A lone tyrosine, wedged between two glutamates and their neighbours at the start of a helix, marked this mostly helical site on a DUF6883 domain-containing protein from Cyanophyceae. The binder was an antibody Fv.

Target sequence: MKLKEIVSDLFIDPRKLAEYALNSDNPAGSDKAIIFQRRLGFDRENYELLLAQISAKTLDAEAILGLNDKHGQRYTVDLEIVGTQGQQEIVRTGWIVEPGSNVARLVTLFVRR

Starting Fv: VH: QVQLQESGPGLVKPSETLSLTCTVSGFSLTDYDNHWVRQAPGKGLEWLGVIRVLGTTSYNTPFTSRLTISVDTSKNQFSLKLSSVTAADTAVYYCARSDVSVFGHWGQGTLVTVSS VL: EIVLTQSPDFQSVTPKEKVTITCRASQSIESLLHWYQQKPDQSPKLLIKHASTLMSGIPSRFSGSGSGTDFTLTINSLEAEDAATYYCQQSLQYPLTFGQGTKLEIK

Every structure and outcome here was computed, and none was measured in an assay. Numbering runs sequentially along each chain and follows no antibody scheme. Each variant was compared with the baseline, meaning the best design up to that point.

## Heavy-chain Thr30 to Trp

Thr30, in CDR-H1, only grazed the target's Arg15. With Trp in its place, predicted affinity decreased. The new residue hydrogen-bonded to Arg15 through its backbone, which requires no indole, so the ring probably added bulk without finding a surface to cover.

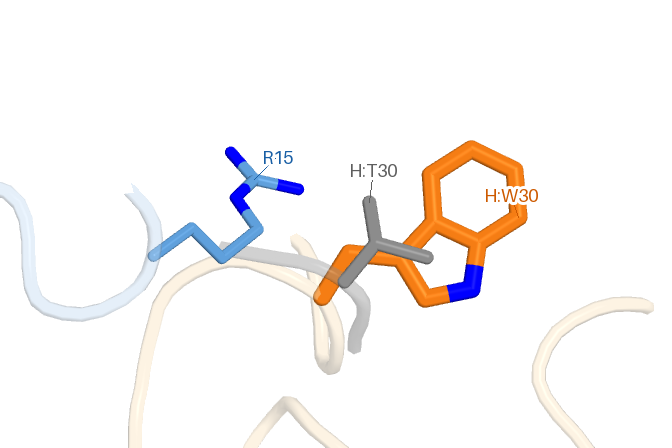
Heavy-chain Thr30 to Trp beside Arg15, with the old side chain gray, the new one orange and the target's residues blue. Only one of the repeated predictions is pictured each time, with dashes for its possible hydrogen bonds; a bond that most other predictions lack is treated as absent in the text.

## Heavy-chain Asp31 to Thr

Next door, Asp31 formed a salt bridge with the same arginine. Swapping it for Thr left predicted affinity about the same. Thr31 merely brushed the target's Pro14, and heavy-chain Val53 lost its contact with that proline. The bridge apparently contributed little, as is common for ion pairs open to water.

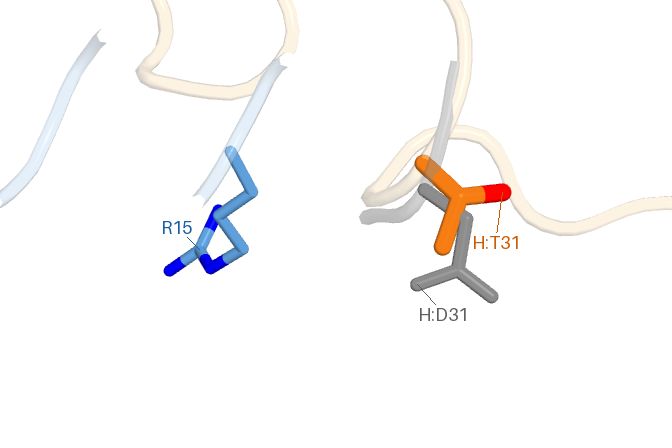
Heavy-chain Asp31 to Thr, with the target's Arg15.

## Heavy-chain Asp31 to Asn

Asn kept the shape of Asp31 while removing the charge that paired with the target's Arg15. Again, predicted affinity hardly moved. The amide hydrogen-bonded to the arginine, supporting the idea that the charge was dispensable. The baseline kept Asp.

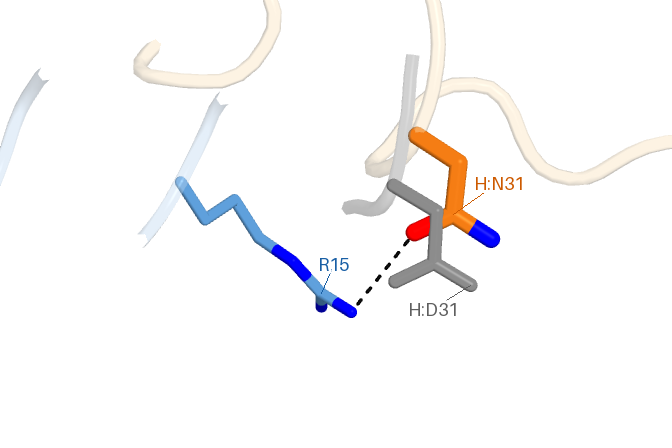
Heavy-chain Asp31 to Asn, facing the target's Arg15.

## Heavy-chain Gly104 to Asp

This swap put an acid in place of a CDR-H3 glycine that had no consistent contact with the target. Predicted affinity was essentially unchanged. Asp104 found no partner either, presumably because it lay too far from the interface.

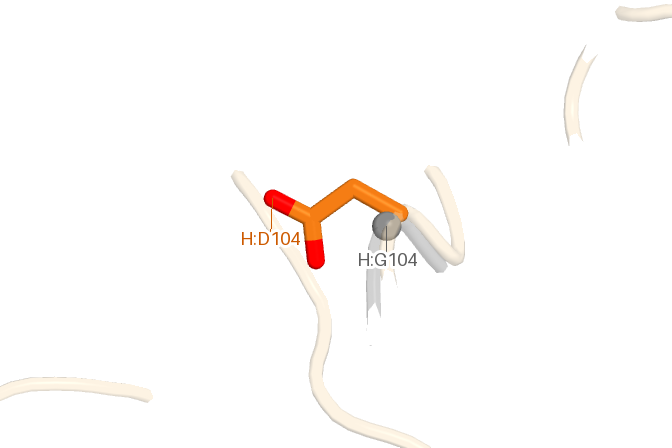
Heavy-chain Gly104 to Asp, with no target residue near enough to draw.

## Heavy-chain Val100 to Ile

Val100, also in CDR-H3, rested against Leu51, Ala52 and Ser55 on a target helix. Ile increased predicted affinity and entered the baseline. It held on to Leu51 and Ala52 while trading Ser55 for the target's Ile12. The extra carbon likely let it reach a more uniformly hydrophobic patch and shield it from water.

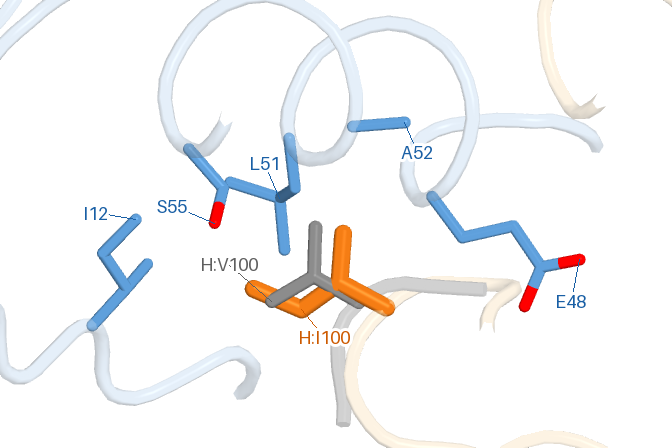
Heavy-chain Val100 to Ile among the target's Ile12, Leu51, Ala52 and Ser55.

## Heavy-chain Val53 to Tyr

In that baseline, Val53 of CDR-H2 leaned on the target's Arg15. Tyr made no appreciable difference to predicted affinity and was not kept. It hydrogen-bonded to the Arg15 backbone and lay against Arg15, Ala18 and Tyr47, while heavy-chain Leu54 shifted from the target's Ala18 to Arg44. The ring may partly have taken over surface that its neighbour already covered.

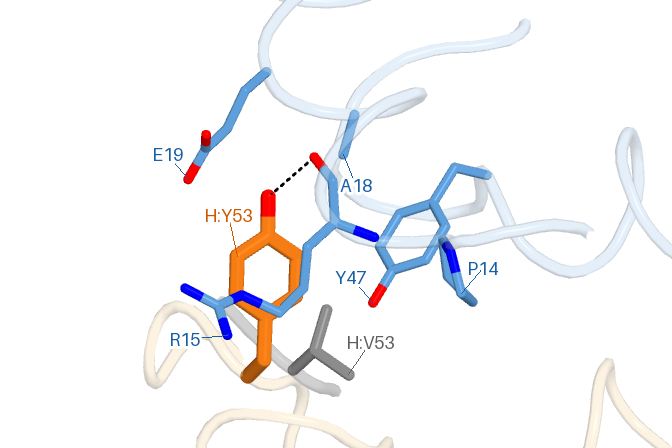
Heavy-chain Val53 to Tyr near the target's Arg15, Ala18 and Tyr47.

## Light-chain His50 to Tyr

His50, in CDR-L2, sat against the target's Ser55 and Ala56. Predicted affinity decreased when it became Tyr. The phenol touched the same residues, so the contacts did not explain the loss, though a longer ring may fit less comfortably so close to a helix.

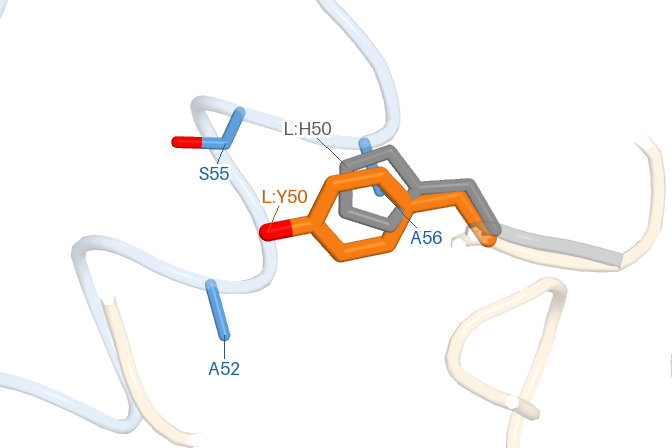
Light-chain His50 to Tyr beside the target's Ala52, Ser55 and Ala56.

## Heavy-chain Arg52 to Asn

Arg52, in CDR-H2, lay across the target's Glu45 and Tyr47, making a salt bridge to Glu45 and a hydrogen bond to its backbone. With Asn there, predicted affinity held roughly level. Asn52 still touched Tyr47 and bonded to the backbone of the target's Arg44. Heavy-chain Thr30 also gained a backbone hydrogen bond to Arg15, and heavy-chain Leu54 reached Arg44, perhaps compensating for the lost bridge. Arg stayed in the baseline.

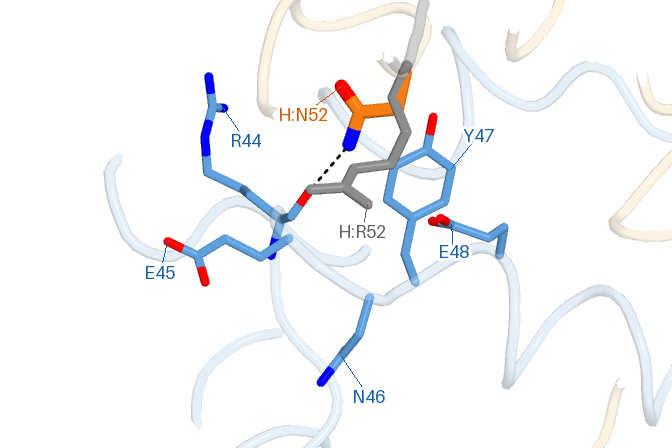
Heavy-chain Arg52 to Asn, with the target's Arg44 through Glu48.

## Heavy-chain Arg52 to Gln

The same arginine, with its hold on the target's Glu45 and Tyr47, was next replaced by Gln. Predicted affinity decreased sharply, and the Fv could not be placed reliably on the target. Losing the charge could hardly be the whole reason, since Asn had been tolerated. The longer amide might have missed the backbone bonding available to both Arg and Asn, but there was no trustworthy structure to check.

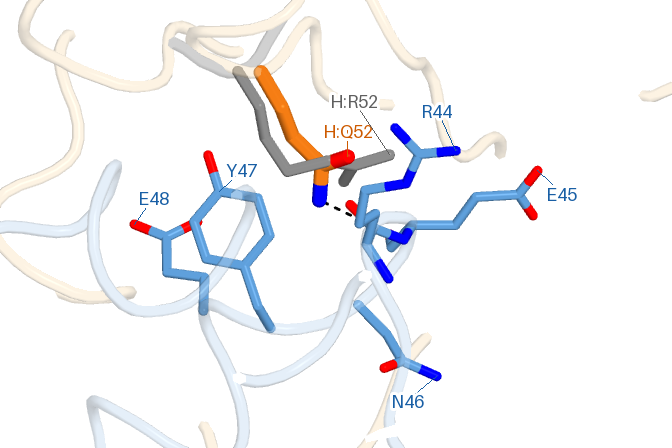
Heavy-chain Arg52 to Gln, with the target's Arg44 through Glu48.

## Heavy-chain Ile100 to Trp

Ile100 covered the target's Ile12, Leu51 and Ala52. Enlarging it to Trp gave much the same predicted affinity, so Ile remained. The indole additionally reached Pro14 and Ser55, and other heavy-chain contacts appeared, but light-chain Leu32, His50 and Tyr94 lost touch with the target's Ala52, Ser55 and Glu48, respectively. Gains on one chain seemed to be paid for by the other.

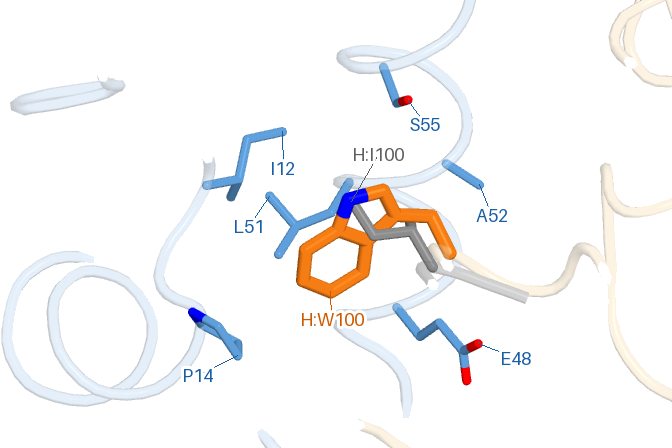
Heavy-chain Ile100 to Trp among the target's Ile12, Pro14, Leu51, Ala52 and Ser55.

## Heavy-chain Val53 to Glu

Here an acid replaced the valine lying against the target's Arg15. The result was a large decrease in predicted affinity, with no dependable model of the complex. Since Val and Tyr both served, the position probably needed nonpolar surface, and a nearby arginine may not have repaid the cost of stripping water from a carboxylate.

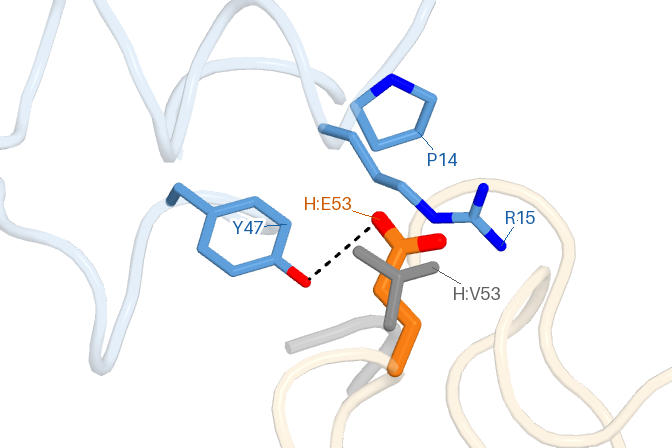
Heavy-chain Val53 to Glu near the target's Pro14, Arg15 and Tyr47.

## Light-chain Glu30 to Trp

Glu30, in CDR-L1, formed a salt bridge with the target's Lys57. On swapping it for Trp, predicted affinity decreased steeply. The indole lay against the lysine, and heavy-chain Arg52 picked up the target's Glu48, but neither apparently made up for the ion pair. Added bulk could also have contributed.

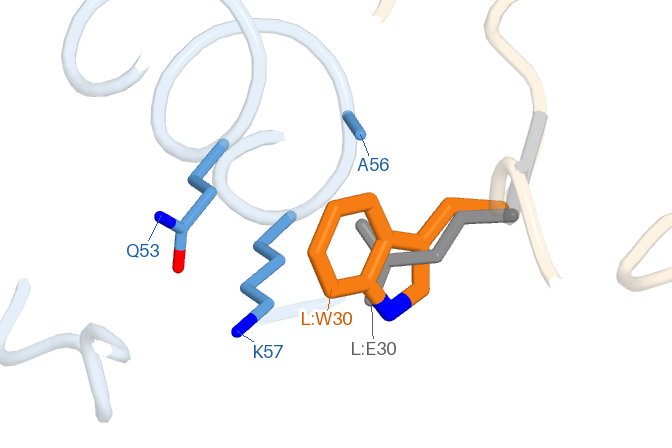
Light-chain Glu30 to Trp near the target's Gln53, Ala56 and Lys57, with the old binder laid onto the new pose.

## Heavy-chain Ser101 to Leu

Ser101, in CDR-H3, made only glancing contact with the target's Glu48. Predicted affinity increased with Leu, and the swap was carried forward. Leu101 settled against Glu48 and Leu49, while heavy-chain Arg52 and Leu54 gained contact with the target's Glu48 and Arg15, respectively. Filling this space with hydrocarbon likely outweighed the loss of a hydrogen bond between heavy-chain Asp33 and the target's Tyr47.

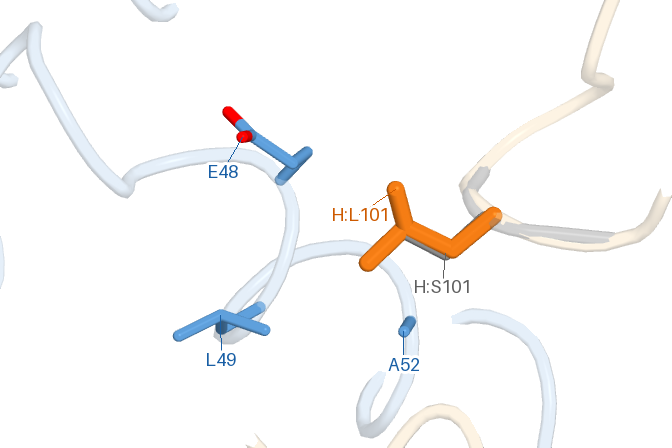
Heavy-chain Ser101 to Leu beside the target's Glu48, Leu49 and Ala52.

## Light-chain Ser91 to Val

Ser91, in CDR-L3, just reached the target's Leu49 and Ala52. Val brought an increase in predicted affinity and joined the baseline. Its own contacts stayed marginal, but heavy-chain Ile100 gained the target's Pro14 and heavy-chain Leu101 gained Ala52, while heavy-chain Leu54 let go of Arg15. The benefit may have been indirect, with valine helping to seat CDR-H3.

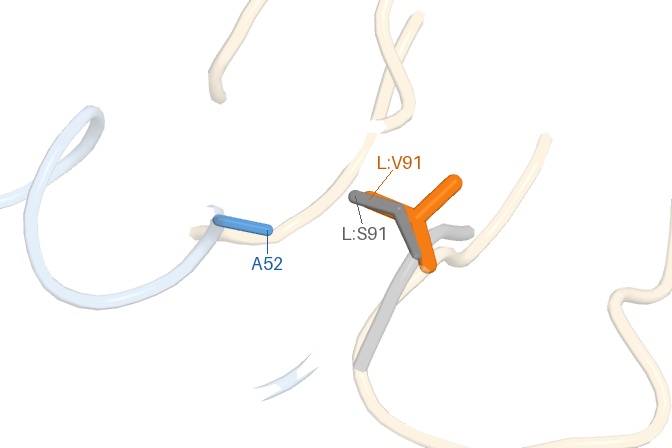
Light-chain Ser91 to Val, with the target's Ala52.

## Light-chain Val91 to Trp

Val91, still only skimming the target's Leu49 and Ala52, was then enlarged to Trp. Predicted affinity decreased greatly, and no convincing binding arrangement emerged. A space that accepted Ser and Val was probably too tight for an indole; sparse contact with the target need not mean spare room.

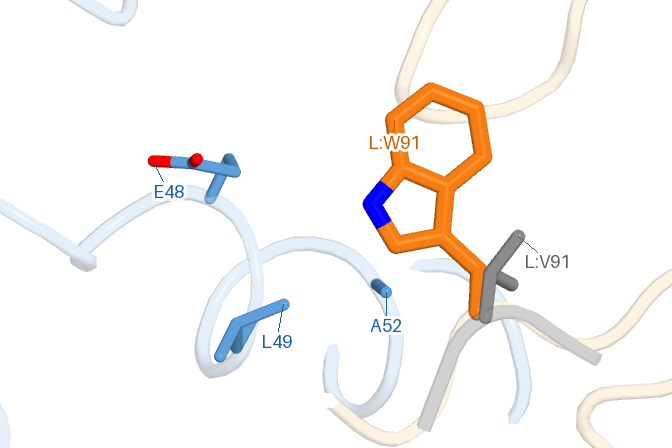
Light-chain Val91 to Trp near the target's Glu48, Leu49 and Ala52.

## What the target wanted

The best design combined heavy-chain Val100 to Ile, heavy-chain Ser101 to Leu and light-chain Ser91 to Val. Its predicted affinity was far above that of the start, and its interface was modelled with confidence.

Final Fv: VH: QVQLQESGPGLVKPSETLSLTCTVSGFSLTDYDNHWVRQAPGKGLEWLGVIRVLGTTSYNTPFTSRLTISVDTSKNQFSLKLSSVTAADTAVYYCARSDILVFGHWGQGTLVTVSS VL: EIVLTQSPDFQSVTPKEKVTITCRASQSIESLLHWYQQKPDQSPKLLIKHASTLMSGIPSRFSGSGSGTDFTLTINSLEAEDAATYYCQQVLQYPLTFGQGTKLEIK

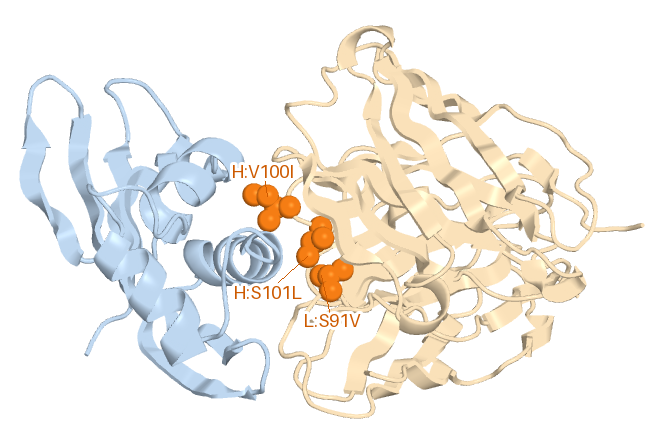
The whole final complex, with the target pale blue, the binder pale orange and the side chains that differ from the start as orange spheres.

The predictions favored a hydrophobic centre built from medium-sized aliphatic side chains: heavy-chain Ile100 over the target's Ile12, Pro14, Leu51 and Ala52, heavy-chain Leu101 over Glu48, Leu49 and Ala52, and a compact light-chain Val91 alongside. Around it, they favored keeping light-chain Glu30 opposite the target's Lys57 and light-chain His50 against Ser55 and Ala56. In the heavy chain, position 52 accepted Arg or Asn, each touching the target's Tyr47 and bonding to the loop backbone before it, and position 53 accepted Val or Tyr. The charge on heavy-chain Asp31 appeared optional.

The predictions argued against Gln at heavy-chain 52, Glu at heavy-chain 53, and aromatic bulk added simply to gain surface. No swap to Trp or Tyr increased predicted affinity, and those at heavy-chain 30 and light-chain 30, 50 and 91 decreased it.